# Substitutions in a minibinder against adenosylcobinamide kinase

The target was adenosylcobinamide kinase from Eubacteriales.

Target sequence: MVLITGGSFQGKQAFAKETFQITEGIADGAAADFDELCRADLIINFEQWIARELREKNHAAVKAGQLAEENPGVVICAAELGCGIVPADAFDRQWRETTGRICCMLAEKSDAVYRVICGIGTKIKGEDKE

Starting binder sequence: SFEAFRNSLTTLRAIMFELSDDEEAVEALYREMRREAARIEREGGEDAKEAQIDLLRKYIEKLAEISKDSDEELLEELEDLFVKMIRRN

This is the structural model for those sequences.
Amino acid sequence: MVLITGGSFQGKQAFAKETFQITEGIADGAAADFDELCRADLIINFEQWIARELREKNHAAVKAGQLAEENPGVVICAAELGCGIVPADAFDRQWRETTGRICCMLAEKSDAVYRVICGIGTKIKGEDKE
Amino acid sequence: SFEAFRNSLTTLRAIMFELSDDEEAVEALYREMRREAARIEREGGEDAKEAQIDLLRKYIEKLAEISKDSDEELLEELEDLFVKMIRRN
């Protein structure tokens, strides 16, 4: 598993596609169902999938654990939500917190973690043997 | 492997925070689980995977005690997930 983090509009998707040579099997977390995530080579907007699960009163952390077990090779792009002002809306606070906890769990399972800033990816976890 | 066991503990911690509003109880439960996990890692042995699964079952049951959502179907899903994580790795 590979986790790619960074702020919105930092070029996470382009970095993922170029670095891992991904042209097919891309699932958009804003629209894809869980089975599509389990089959994907790349998941984009993963935090949006978490938001959809939370709106439906589903157990997003349980499903994320199942995803990691069923699709251990997937590359995941997830936005960083933990920077800046704490949201006033209760849902946005839950979403921010849940996304943070899930990404920490996924980062531990990941062979590599990248942070993308202004289109530049920095590897923050993993070996450069390959 | 012990890496799969550690990943299981981190996964269960994330689930504990999702299913319970009591952060203090979750932190206490996780600390207790980590202490028992450390004993399993030190002892090792031929039955290590079974001891790991038994620990995870124990703490799934304890999570149900502090959970706002203790559906039997959910607890079965959790057990299935963790058994897969330990048995496959």
């Amino acid at each position: 598993m590979v986790l790619i983090t960074g702020g919105s509009f930092q070029g996470k998707q382009a970095f993922a596609k170029e670095t891992f040579q991904i042209t097919e099997g891309i699932a958009d977390g804003a629209a894809a169902d869980f089975d599509e995530l389990c089959r994907a080579d790349l998941i984009i907007n993963f935090e949006q999938w978490i938001a959809r699960e939370l709106r439906e009163k589903n157990h997003a952390a349980v499903k994320a654990g199942q995803l990691a077990e069923e699709n251990p090779g997937v590359v995941i792009c997830a936005a960083e939500l933990g920077c800046g002002i704490v949201p006033a809306d209760a849902f946005d606070r839950q979403w921010r917190e849940t996304t943070g906890r899930i990404c920490c769990m996924l980062a531990e399972k990941s062979d590599a973690v990248y942070r993308v800033i202004c289109g530049i990816g920095t590897k923050i976890k993993g070996e450069d043997k390959e | 492997s012990f890496e799969a066991f550690r990943n299981s503990l981190t996964t269960l911690r994330a689930i504990m925070f999702e299913l319970s509003d009591d952060e203090e109880a979750v932190e206490a439960l996780y600390r207790e689980m980590r202490r028992e996990a450390a004993r399993i890692e030190r002892e090792g042995g031929e039955d290590a995977k079974e001891a790991q699964i038994d620990l995870l079952r124990k703490y799934i049951e304890k999570l149900a005690e502090i959970s706002k959502d203790s559906d039997e179907e959910l607890l079965e899903e959790l057990e299935d997930l963790f058994v897969k994580m330990i048995r496959r790795n």

All structures and binding outcomes were computed, not measured.

## Trial 1: N7→T + S8→A

With N7→T + S8→A, the variant was predicted to be a far weaker binder than the parent sequence, initially the starting design. In binder helix 1, position 7 moved from target K109 to M105, while position 8 made no steady contact either way. Binder T10 reached target C104 but lost its packing and hydrogen bond with E108, and binder T11 left M105. These losses may explain the drop.

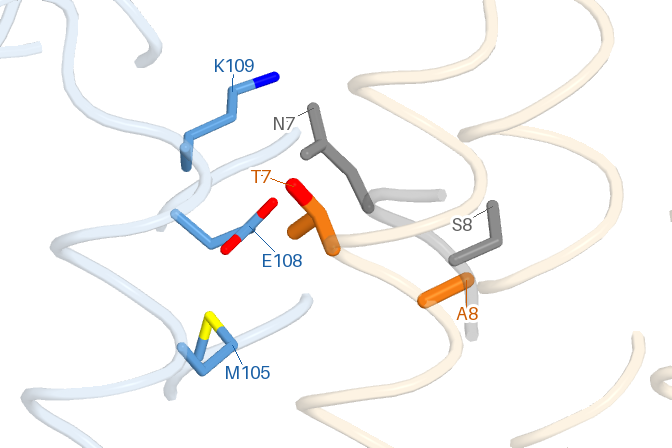
N7→T + S8→A near target M105, E108 and K109, with old side chains gray, new ones orange and target residues blue. Only one of the repeated predictions is pictured each time, with dashes for its possible hydrogen bonds; the text counts only contacts that most of the models share.

## Trial 2: I15→F + F17→W + D69→M

Following I15→F + F17→W + D69→M, predicted binding was much worse, with no reliable placement of the binder. Binder I15 had rested against target A61 and V62, F17 against R101, and loop residue D69 had grazed H59. Larger rings may have crowded helix 1, though no substitution was isolated.

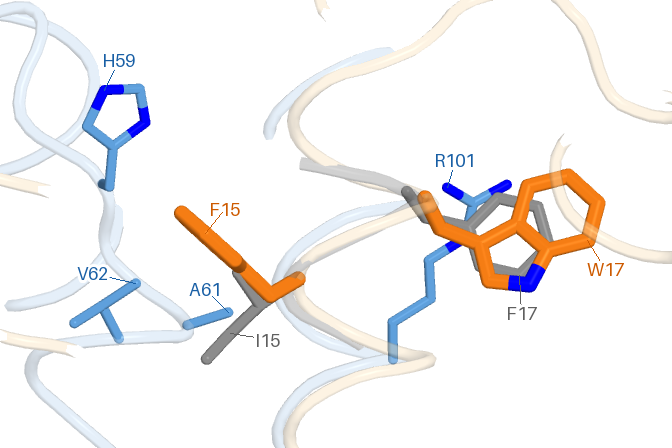
I15→F and F17→W with target H59, A61, V62 and R101.

## Trial 3: E3→R + T10→L

For E3→R + T10→L, the computed result was a loss relative to the parent sequence. Binder R3, replacing a residue without steady contacts, formed a salt bridge with target D111 and hydrogen bonds to the K109 and S110 backbone, but approached the like-charged K125. Binder L10 still touched target E108, without threonine's hydrogen bond or its M105 contact. Binder E18 also lost its bond to the target's V62 backbone. The losses apparently outweighed the gains.

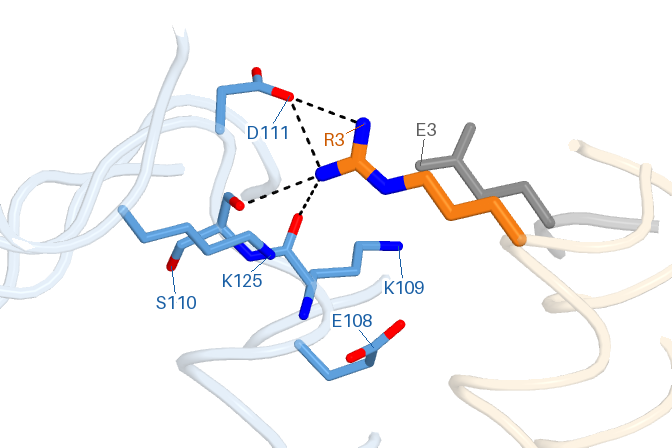
E3→R with target E108, K109, S110, D111 and K125.

## Trial 4: N7→Q + E23→D

Upon N7→Q + E23→D, the complex was predicted to form less readily. Binder Q7 still lay against target K109, and D23 in helix 2 left a negative charge near target E97. Binder T10 lost its hydrogen bond to target E108, a possible cause of the decline.

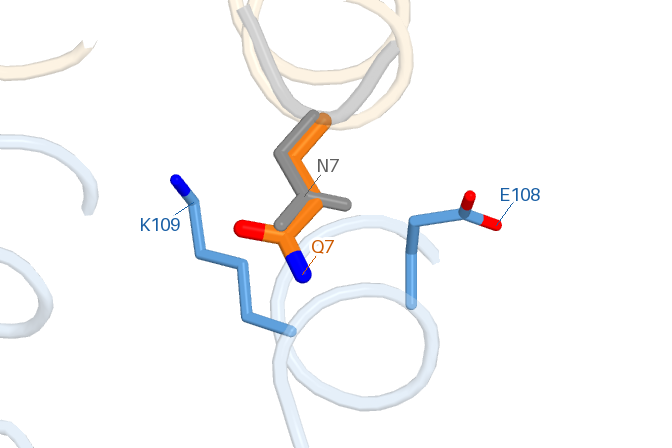
N7→Q with target E108 and K109.

## Trial 5: L19→R + N89→Q

The L19→R + N89→Q variant was a much weaker binder in the prediction, and its position was uncertain. Binder L19 had leaned on target loop residue H59, whereas the terminal N89 had only brushed E69. A long, charged side chain may have suited the H59 contact poorly, but it was not tested alone.

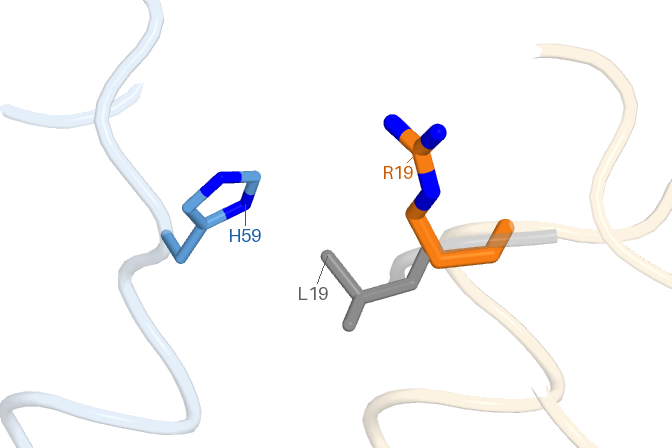
L19→R with target H59.

## Trial 6: L78→G

Following L78→G, the target was expected to be bound far worse, and no dependable complex emerged. Binder L78, in helix 4, had packed against target V62. Glycine removed that hydrophobic side chain and tends to destabilize helices, so both contact and fold may have suffered.

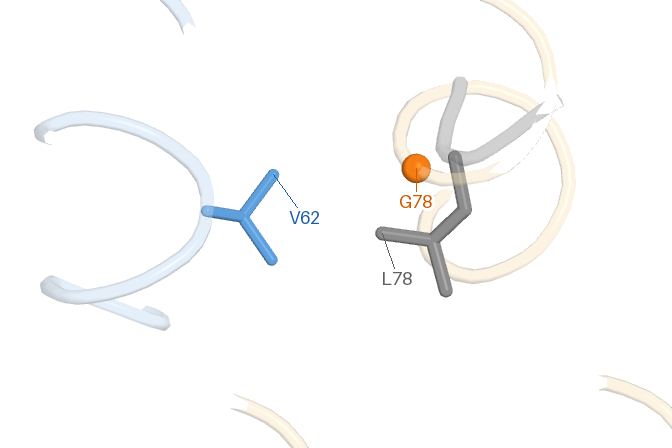
L78→G with target V62.

## Trial 7: L81→F + M85→F + N89→L

For L81→F + M85→F + N89→L, the prediction was a large loss, with no settled binding position. Binder L81 had covered target G65, Q66 and E69, while M85 and N89 had made only glancing contacts. A helix surface at glycine allows close approach, which rigid aromatic rings may have obstructed.

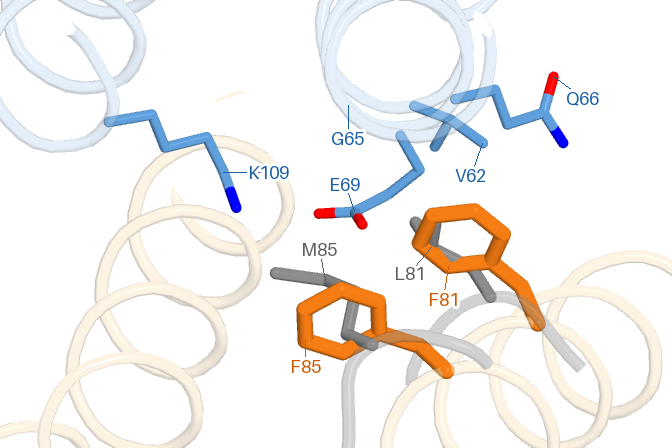
L81→F and M85→F with target V62, G65, Q66, E69 and K109.

## Trial 8: N7→T + T10→L

Upon N7→T + T10→L, the modelled complex formed more readily, and this variant became the parent sequence. Binder T7 shifted from target K109 to M105, and L10 packed against both M105 and E108. Binder R6 gained a salt bridge with E108, and M85 reached target G65. Binder T11 and L19 loosened their contacts, E18 lost its bond to the V62 backbone, and E3 neared the like-charged target D111.

Each substitution had already appeared in a losing pair. Together they may have covered the nonpolar M105 well enough to repay the loss of T10's hydrogen bond.

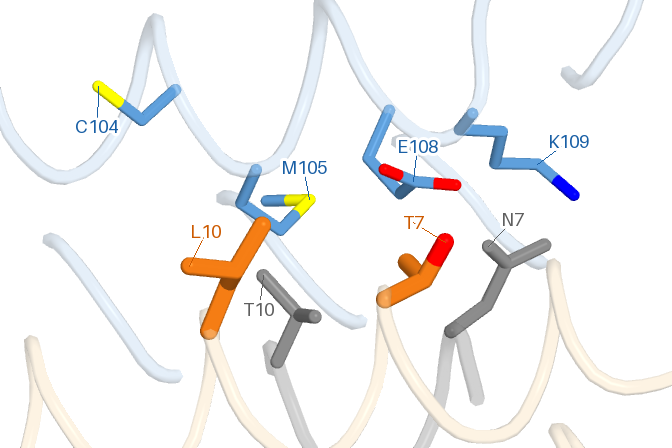
N7→T + T10→L with target C104, M105, E108 and K109.

## Trial 9: E3→R

The E3→R variant was a stronger predicted binder and was carried forward. Repulsion from target loop residue D111 gave way to a salt bridge, and R3 also packed against target K109 and hydrogen-bonded to its backbone, despite the nearby K125. The benefit belonged to this substitution alone, although its failure alongside L10 in trial 3, without T7, suggested a dependence on context.

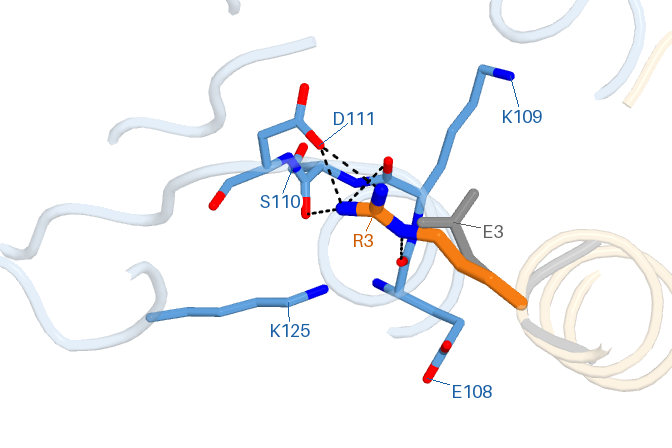
E3→R with target E108, K109, S110, D111 and K125.

## Trial 10: T11→N + E79→I

Following T11→N + E79→I, computed binding was far worse than for the parent sequence. Binder T11 had lightly touched target A61, G65 and M105, but N11 held no steady contact, nor did either residue at position 79. Salt bridges from binder R6 to target E108 and from R88 to E69 disappeared. Asparagine may have been too polar for this patch.

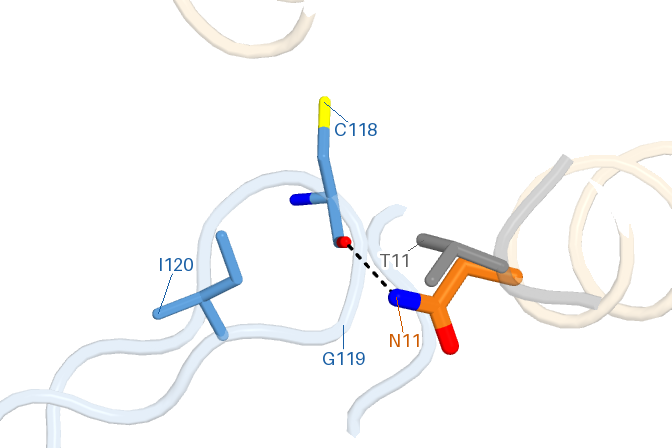
T11→N, with the old binder laid onto the new pose and target C118, G119 and I120 drawn.

## Trial 11: G44→Y + L78→I + K84→R

For G44→Y + L78→I + K84→R, the predicted result was a gain, and all three entered the parent sequence. Binder position 44, in helix 2, stayed off the interface, and I78 preserved the hydrophobic contact with target V62. Binder R84 only skimmed target Q66 and E69, where lysine had packed on E69, and R88 lost its salt bridge to E69. The contacts did not explain the improvement.

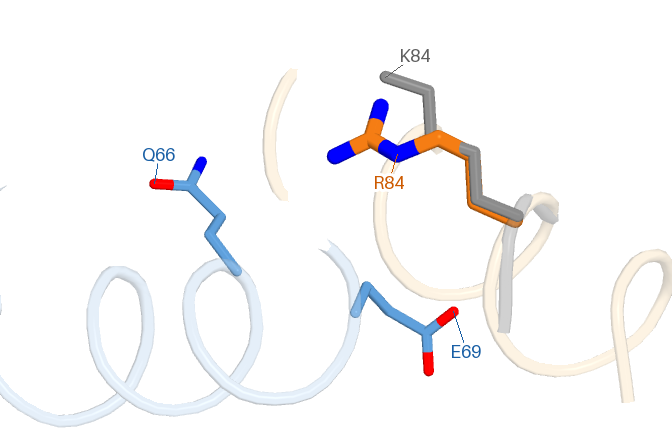
K84→R with target Q66 and E69.

## Trial 12: T11→L + F17→D

Upon T11→L + F17→D, the complex was predicted to form about as readily, and the parent sequence was retained. Binder L11 packed more fully against target A61, G65 and M105. Binder D17 traded phenylalanine's packing on target R101 for a salt bridge, and R13 also touched R101, while M85 left G65. Gains and losses may have cancelled.

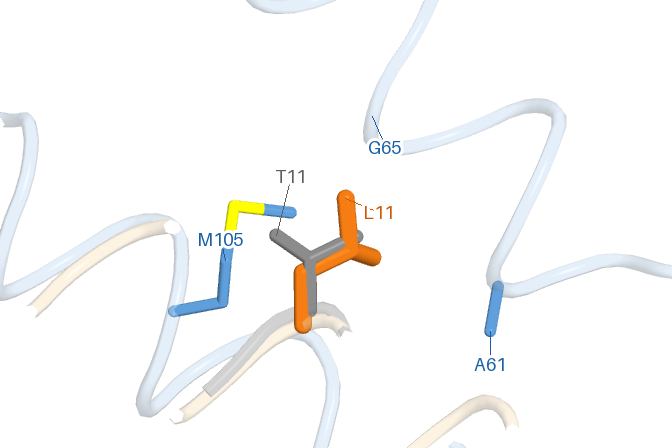
T11→L with target A61, G65 and M105.

## Trial 13: L19→I + L74→N

The L19→I + L74→N variant was modelled as a far weaker binder. Binder position 19 still only grazed target H59, while N74 in helix 4 kept its H59 contact and added a hydrogen bond. Binder L81 reached target V62, but packing was lost between R3 and target E108, E18 and A61, and M85 and G65. The new bond apparently could not compensate.

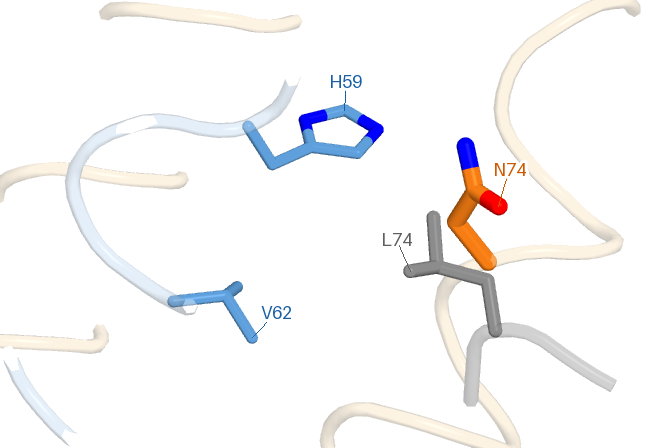
L74→N with target H59 and V62.

## Trial 14: T11→N + E24→A + E79→I

Following T11→N + E24→A + E79→I, much worse binding was predicted, and the binder could not be placed with confidence. Of the original residues, only T11 had touched the target, lightly, at A61, G65 and M105. Adding E24→A did not rescue the pair from trial 10.

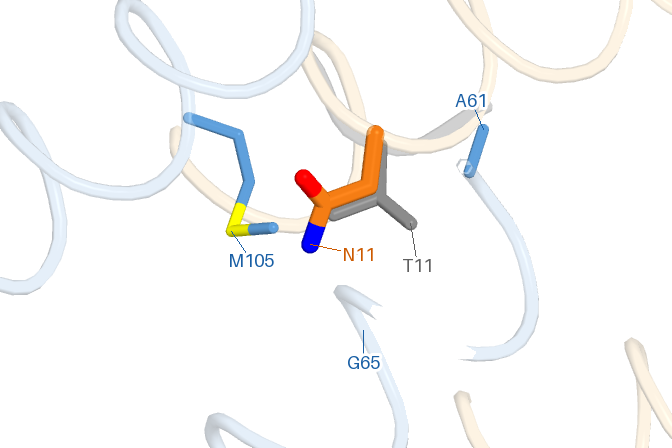
T11→N laid onto the earlier design's pose, with target A61, G65 and M105.

## Trial 15: F2→H + T11→N + R39→E

For F2→H + T11→N + R39→E, the computed result was a large loss, without a trustworthy pose. Binder F2 and R39 had made no steady target contact. This failure without E79→I strengthened the suspicion that N11 suited its largely nonpolar surroundings poorly, though it was never tried alone.

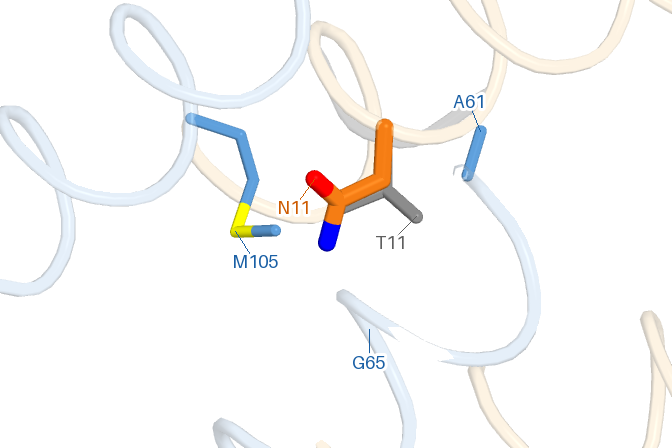
T11→N beside target A61, G65 and M105, with the variant laid onto the earlier design's pose.

## Trial 16: I15→H

Upon I15→H, the complex was expected to form far less readily, and its arrangement was unresolved. Binder I15 had sat against target A61 and V62. A polar ring probably matched these small hydrophobic side chains poorly, and the phenylalanine variant in trial 2 had also failed.

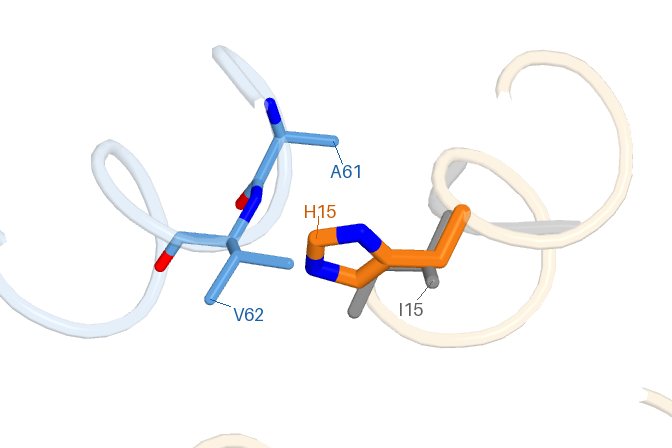
I15→H laid onto the earlier design's pose, with target A61 and V62.

## What the target wanted

The best design came from trial 11 and carried E3→R + N7→T + T10→L + G44→Y + L78→I + K84→R. It had a confidently modelled interface and far better predicted binding than the starting design.

Final binder sequence: SFRAFRTSLLTLRAIMFELSDDEEAVEALYREMRREAARIEREYGEDAKEAQIDLLRKYIEKLAEISKDSDEELLEEIEDLFVRMIRRN

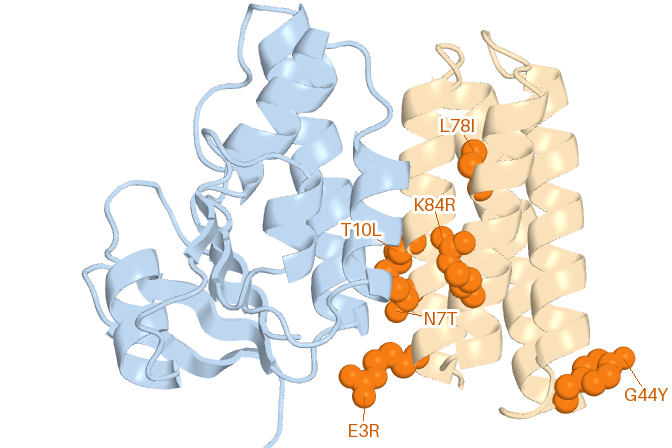
The final complex, with the target pale blue, the binder pale orange and side chains differing from the start as orange spheres.

The predictions favored an interface carried by binder helices 1 and 4. On one side, T7 and L10 together covered target M105, and in that setting arginine at position 3 paired with D111. On the other, aliphatic I15 and I78 met target V62, with L81 and M85 over G65. Binder L74 rested on target H59, F17 lay on R101, and E18 hydrogen-bonded to the A60 and A61 backbone. Binder E77 and N89 added hydrogen bonds to target Q66 and E69.

The predictions disfavored histidine at binder position 15 and glycine at 78. Less certainly, since they came in combinations, they argued against asparagine at 11 or 74, arginine at 19, and aromatic rings at 15, 81 or 85. Overall they favored close aliphatic packing edged with complementary charge, and an added hydrogen bond or salt bridge did not ensure a gain when packing was lost.